# Mutating a nanobody against a DUF2384 domain-containing protein

Our target was a DUF2384 domain-containing protein from Microbacteriaceae.

Target sequence: MAAIVAKDVRTVERWLAQKNLSVGMNAERILRDTFQIYEILAENDSDHTVRAWFLGMNPALGDRAPIELLVEGRARAVVAAARSFADA

Starting nanobody, numbered sequentially along the chain: EVQLVESGGGLVQAGGSLRLSCAASGSISNFLFLGWYRQAPGKQRVVVASIIGPSHIEYSNSVKGRFTISRDNAKNTVYLQMNSLKPEDTAVYYCWLVLSPRDDYWGQGTQVTVSS

The predicted pose of the binder on its target:
């Protein structure tokens, strides 16, 4: 399907280039991980719910917010929590 | 639809201070990224300070130690405190809000002019 373009590891890089914008290298990594997980959750939940999920304390993540772990580079743990949330 | 309105710009002497505000028409407690950008005449718009999620803050090297980004979720406003201003800080300052990969907004900009 020609519509499946957002899954590329360089999707955030192309999105920023299209807007003629840059962010810091650390910010770009965090946004890339966040956008990929965002798309997992957005298949079954509203944008409002998904945004709240990233910012709320999560028992599966030691009562820390998913975005905090993404800042630390712990994307694998957050992906697992996101898939569990999406299955519920 | 979120609208962003920057304010607080103006003319100031070198060494002075200004506080910029970026007021949002909706809640900003759930944004993924908010960045202050500036654009000098004939130049590209470049990032000067940003917040990612609730607490991760980055500054460009040119403003680090002089500028401070902060937010007040109750007022749906993000601030940029600019101290020790230099003529090279002269630019239109914009805020950029990213709620999701599909939903981002720009303000209209506020002019900052620093005279020597």
């Amino acid at each position: 399907m020609a519509a499946i373009v957002a899954k590329d590891v360089r999707t955030v890089e192309r999105w920023l280039a299209q807007k003629n914008l840059s962010v810091g290298m650390n910010a770009e990594r965090i946004l890339r991980d966040t956008f990929q997980i965002y798309e997992i959750l957005a298949e079954n939940d509203s944008d409002h719910t998904v945004r709240a999920w990233f910012l709320g304390m999560n028992p599966a993540l030691g009562d820390r917010a998913p975005i905090e772990l993404l800042v630390e580079g712990r994307a694998r743990a957050v992906v697992a929590a996101a898939r569990s949330f999406a299955d519920a | 639809e979120v609208q962003l309105v920057e304010s607080g710009g103006g003319l100031v002497q070198a060494g002075g201070s200004l506080r910029l505000s970026c007021a949002a028409s909706g809640s900003i407690s759930n944004f993924l990224f908010l960045g202050w950008y500036r654009q000098a005449p004939g130049k590209q718009r470049v990032v000067v300070a940003s917040i990612i999620g609730p607490s991760h803050i980055e500054y460009s090297n040119s403003v680090k130690g002089r500028f401070t980004i902060s937010r007040d979720n109750a007022k749906n406003t993000v601030y940029l405190q600019m101290n020790s201003l230099k003529p090279e800080d002269t630019a239109v300052y914009y805020c950029w809000l990213v709620l999701s990969p599909r939903d981002d907004y720009w303000g209209q900009g506020t002019q900052v002019t620093v005279s020597s």

Every structure and outcome here was computed, with effects on binding inferred from predicted complexes rather than measured.

## 1. S100N

We began in CDR3 with S100N, and predicted binding was unchanged. Asparagine lay against the target's Y38, just as serine had, so one small polar residue seemed able to stand in for another. The starting design remained the parent, meaning the best design so far, on which the next mutation was made.

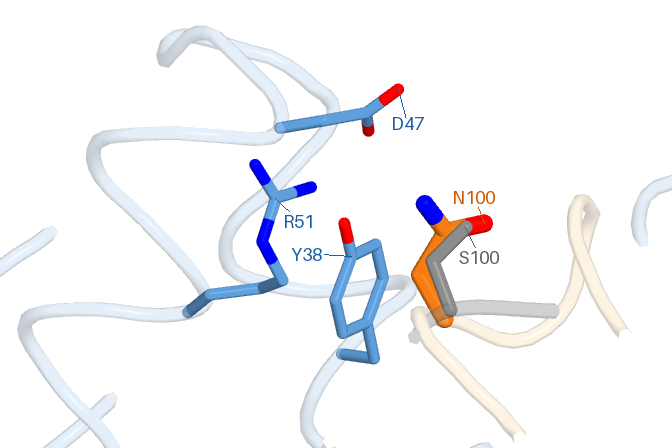
S100N near the target's Y38, D47 and R51, with the old side chain in gray, the new one in orange and target residues in blue. Each close-up shows one of several predicted models, with close polar atoms joined by dashes; some don't hold up in repeat predictions, and the text doesn't count them.

## 2. N30Q

N30Q, in CDR1, was predicted to bind better. Asparagine had rested on the target's L55, whereas glutamine, one methylene longer, reached H48 and R51 and hydrogen-bonded to R51. The amide may have sat more comfortably among these polar neighbours. But contacts also shifted elsewhere, including a new backbone hydrogen bond from framework V47 to the target's S22, so the cause was uncertain. This became the parent.

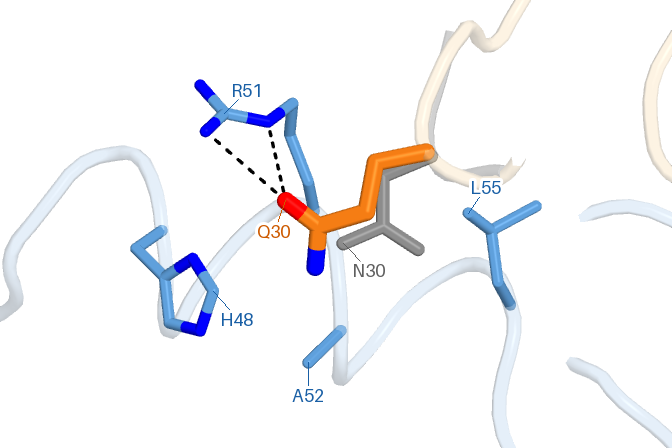
N30Q with the target's H48, R51, A52 and L55.

## 3. V98I

With V98I, in CDR3, predicted affinity was higher. Both valine and isoleucine nestled against the target's W15 and F35. Isoleucine keeps valine's branched shape and adds a carbon, which plausibly filled this aromatic patch more snugly. Framework R45 also gained a hydrogen bond to the backbone of the target's K19. The parent now carried N30Q+V98I.

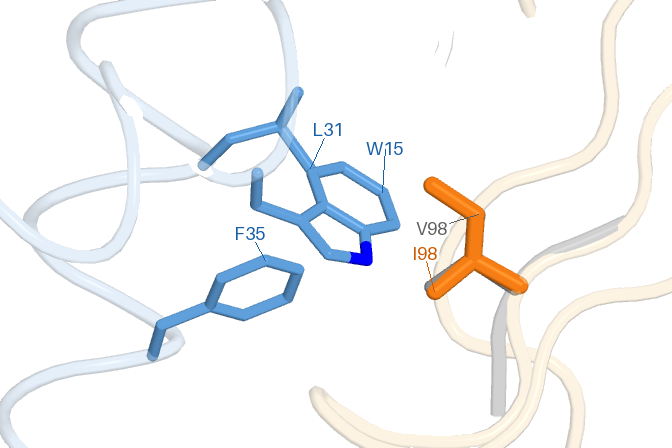
V98I beside the target's W15, L31 and F35.

## 4. L99I

Next door, L99I came out behind in the prediction. Either side chain leaned on the target's R51, so the contacts did not explain the loss. Isoleucine branches closer to the backbone, which may have suited this part of CDR3 less well. We kept leucine.

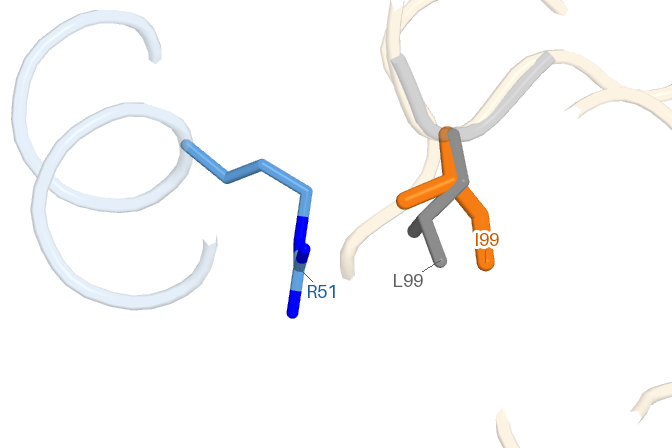
L99I next to the target's R51.

## 5. H56M

H56M, in CDR2, was predicted to bind far worse. Histidine had touched the target's V71, and methionine spread onto N26 and I30 as well. Meanwhile, the binder's E58 lost its hydrogen bond to the target's N26. A flexible, nonpolar chain may have been a poor substitute for a compact, polar ring, despite touching more of the target. Histidine stayed.

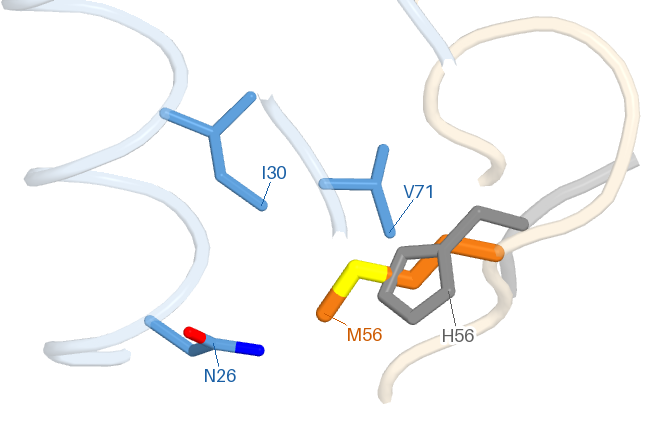
H56M with the target's N26, I30 and V71.

## 6. S100H

Back in CDR3, the predicted effect of S100H was negative. Histidine kept serine's contact with the target's Y38 and extended to D47. Around it, though, the binder's L32, F33 and I98 lost contact with the target's Y38, L31 and F35, respectively. The ring probably disturbed the neighbouring hydrophobic packing, and we retained serine.

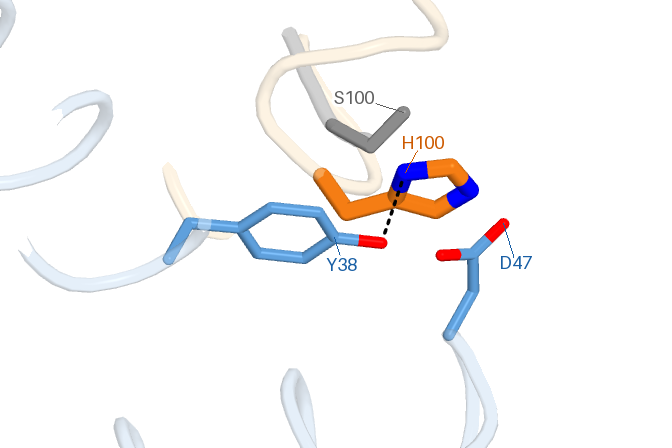
S100H near the target's Y38 and D47.

## 7. R102Y

R102Y left predicted binding about the same. In the parent, this CDR3 arginine formed salt bridges with the target's E39 and D47; tyrosine gave those up and settled against Y38. Perhaps the aromatic contact compensated, or perhaps the salt bridges were worth little, as is common where water competes for the charges. The parent stood.

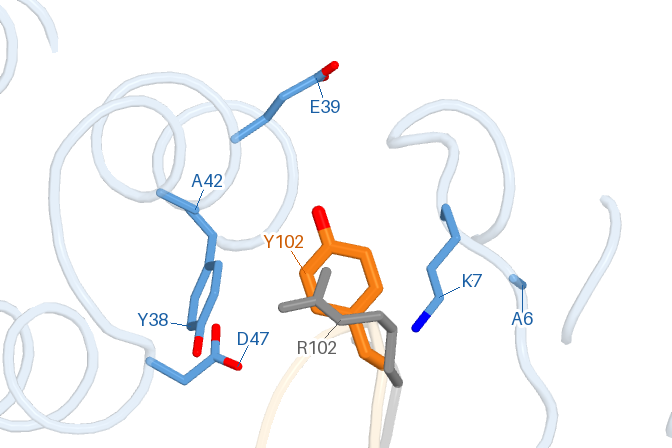
R102Y with nearby target residues, including Y38, E39 and D47.

## 8. P101H

For P101H, also in CDR3, the prediction showed no clear change. Proline had lain against the target's F35 and Y38. Histidine held on to F35 but traded Y38 for E39, to which it hydrogen-bonded. It looked like an even exchange of packing for a polar interaction, and proline stayed.

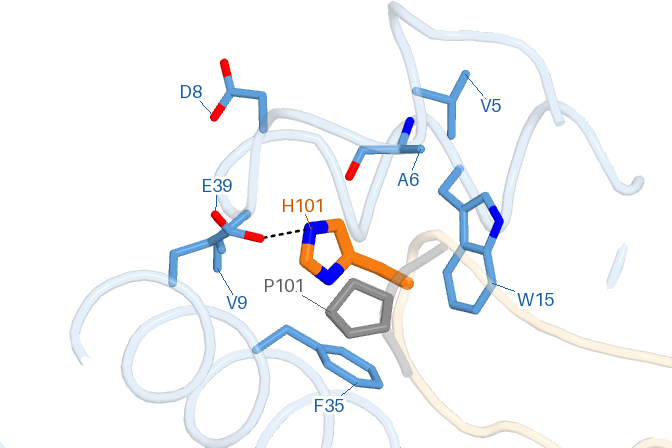
P101H among target residues including W15, F35 and E39.

## 9. S100Y

S100Y was predicted to bind worse. Tyrosine touched the target's D47 in addition to Y38, but the binder's L32 came away from Y38, and its R102 lost the salt bridge to E39. As with histidine, a ring here appeared to crowd its neighbours. We did not keep it.

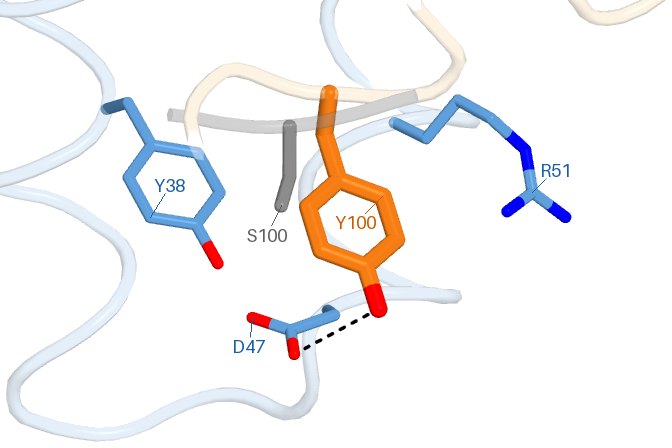
S100Y beside the target's Y38, D47 and R51.

## 10. D104E

Predicted affinity held steady with D104E, toward the end of CDR3. Like aspartate, glutamate touched the target's W15 and formed a salt bridge with K19. The longer side chain was accommodated without apparent benefit, so the parent was unchanged.

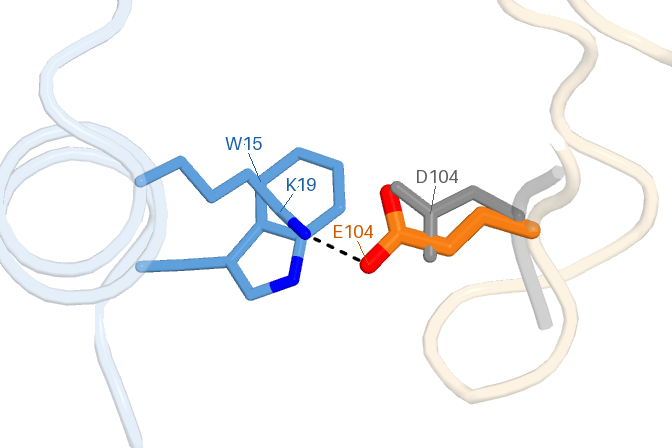
D104E with the target's W15 and K19.

## 11. D104S

D104S, which removed that charge, also came out level in the prediction. Serine lost aspartate's contacts with the target's W15 and K19, and instead made a backbone-to-backbone hydrogen bond with the target's D8. Several other contacts rearranged and may have compensated. The salt bridge therefore looked dispensable, though with nothing gained we kept aspartate.

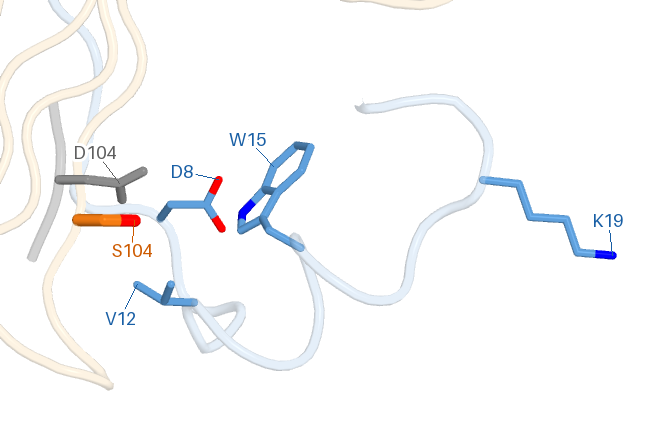
D104S near the target's D8, V12, W15 and K19.

## 12. S100L

With S100L, predicted binding was reduced. Where serine had touched only the target's Y38, leucine also reached T34, F35 and F54, and its backbone hydrogen-bonded to R51. That sounds attractive, but the binder's L32 shifted off the target's Y38 and L55, and Q30 lost its hydrogen bond to R51. The new leucine seemed to win its contacts at the expense of CDR1, and it was dropped.

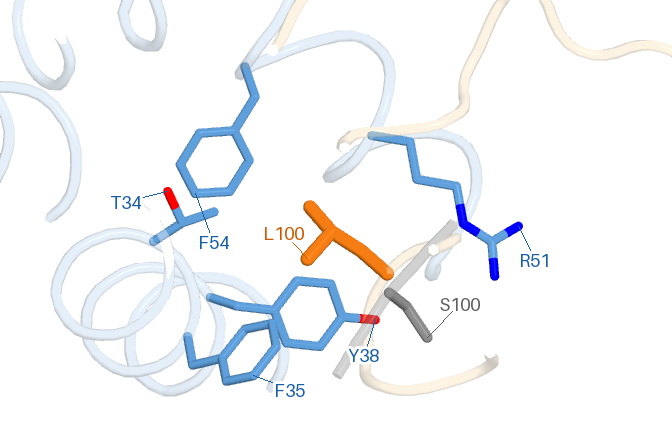
S100L among the target's T34, F35, Y38, R51 and F54.

## 13. I52V

In CDR2, I52V lowered predicted affinity. Isoleucine had spanned the target's A27, I30 and I67. Valine kept I67 and picked up V71, but no longer reached A27 or I30. Losing a carbon probably left this hydrophobic patch underfilled, so isoleucine remained.

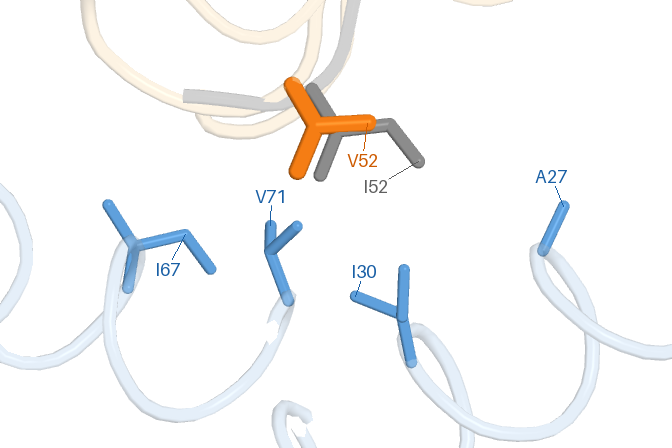
I52V with the target's A27, I30, I67 and V71.

## 14. S100T

S100T came out behind the parent in the prediction. Threonine added the target's D47 to serine's Y38 contact, and the binder's R102 lost its salt bridge to E39. That loss was a weak explanation, since R102Y had been tolerated. Size alone would not do either, since asparagine had been neutral in the starting design. Branching next to the backbone may have been the problem, and serine stayed.

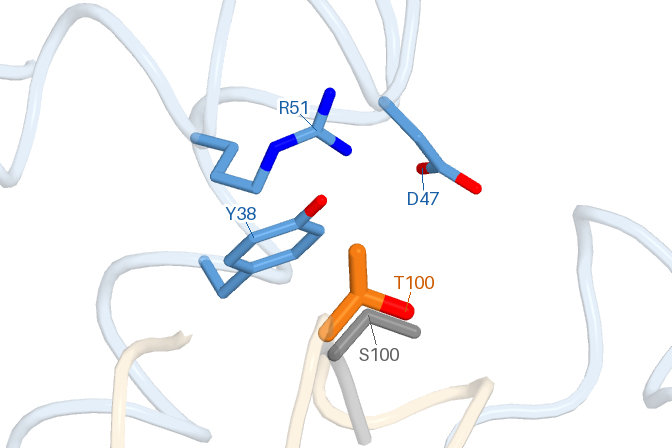
S100T near the target's Y38, D47 and R51.

## 15. H56F

The predicted effect of H56F was negative. Phenylalanine kept histidine's contact with the target's V71 and added I30. Both hydrophobic replacements had thus touched more and fared worse, methionine by the larger margin. Histidine's polarity or compactness may have mattered, although the contacts did not show how. We kept it.

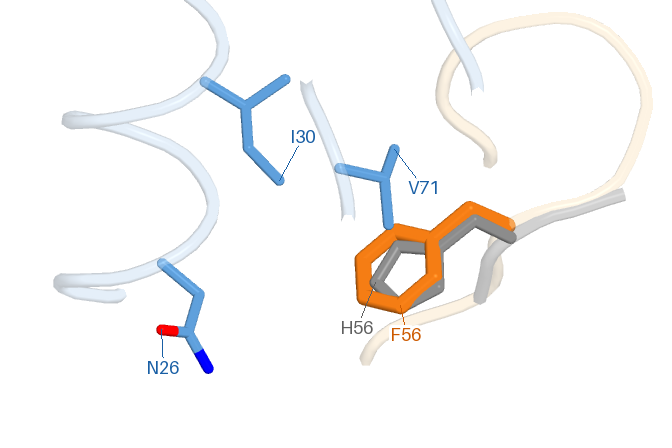
H56F beside the target's N26, I30 and V71.

## 16. L32Q

L32Q, in CDR1, was predicted to bind far worse. Leucine had sat against the target's Y38 and L55. With glutamine, the nanobody could not be placed reliably on the target, so we had no trustworthy new contacts to read. A polar amide was probably a poor match for this hydrophobic surface. The parent kept its leucine.

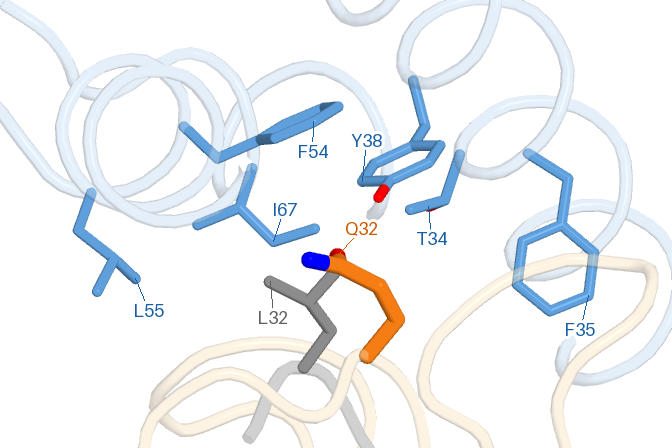
L32Q with target residues including Y38, F54 and L55.

## 17. S29A

S29A made no appreciable difference to predicted binding. Serine and alanine alike only grazed the target's L55, so the hydroxyl of this CDR1 residue apparently contributed little. The mutation was not carried forward.

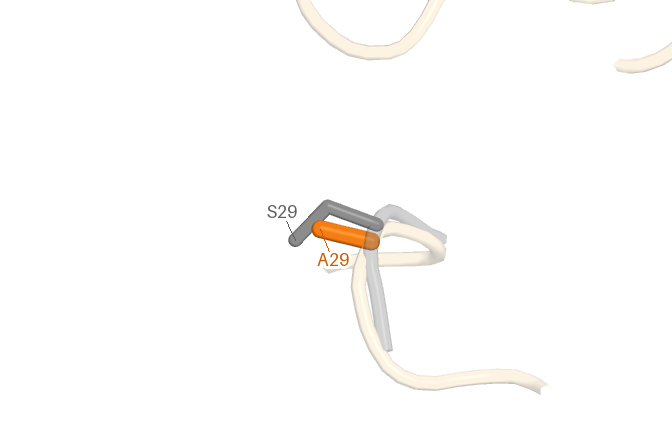
S29A, with no target residue close enough to be drawn.

## 18. Q30S

Q30S was predicted to bind about as well as the parent. Glutamine had hydrogen-bonded to the target's H48 and R51, whereas serine merely brushed R51 and L55. Those bonds therefore seemed unnecessary, and the gain in step 2 may have owed as much to removing asparagine as to adding glutamine. Glutamine stayed.

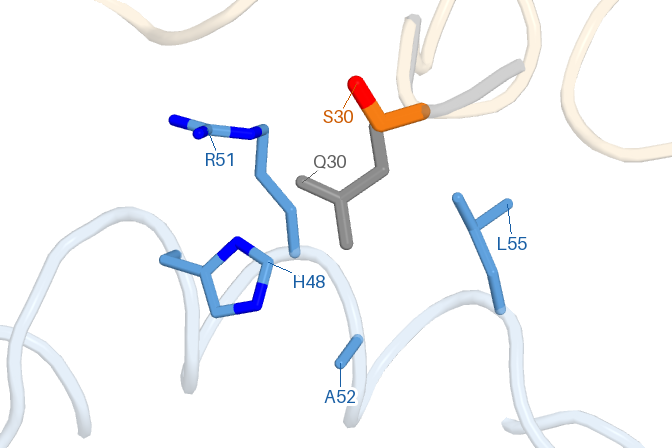
Q30S with the target's H48, R51, A52 and L55.

## What this target wants from a binder

The best design overall was N30Q+V98I. It was predicted to bind far better than the starting nanobody, with moderate confidence in the modelled interface.

Final sequence: EVQLVESGGGLVQAGGSLRLSCAASGSISQFLFLGWYRQAPGKQRVVVASIIGPSHIEYSNSVKGRFTISRDNAKNTVYLQMNSLKPEDTAVYYCWLILSPRDDYWGQGTQVTVSS

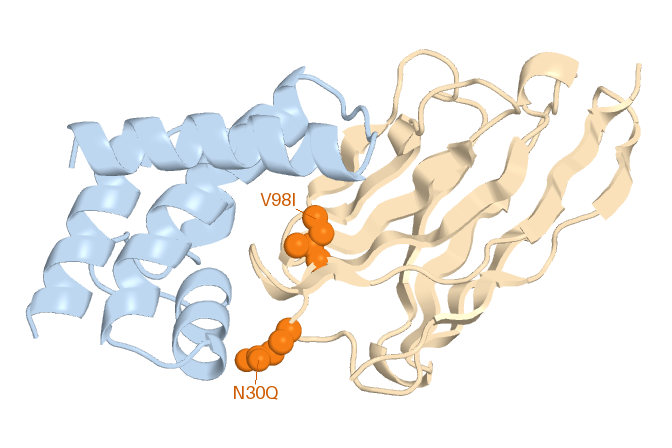
The whole final complex, with the target in pale blue, the binder in pale orange and the side chains that differ from the start as orange spheres.

Above all, the predictions favored well-fitted aliphatic side chains on the target's hydrophobic helical surfaces. On the binder, that meant L32 against the target's Y38 and L55, I52 against A27, I30 and I67, and I98 against W15 and F35. Leucine was also preferred to isoleucine at binder position 99, beside the target's R51. The binder's Y37, R45, V47 and W96 engaged the target loop from N20 to V23, though we never tested them by mutation.

Among the binder's polar positions, the predictions favored histidine at 56, a small polar residue such as serine or asparagine at 100, and glutamine at 30, where serine did about as well. Positions 29, 101, 102 and 104 tolerated the replacements we tried, even when salt bridges were lost.

The changes to avoid, by these predictions, were a polar side chain at 32, a shorter one at 52, a hydrophobic one at 56, and rings, leucine or threonine at 100. At both 56 and 100, touching more of the target went with weaker predicted binding, so a new contact had to be judged together with what happened around it.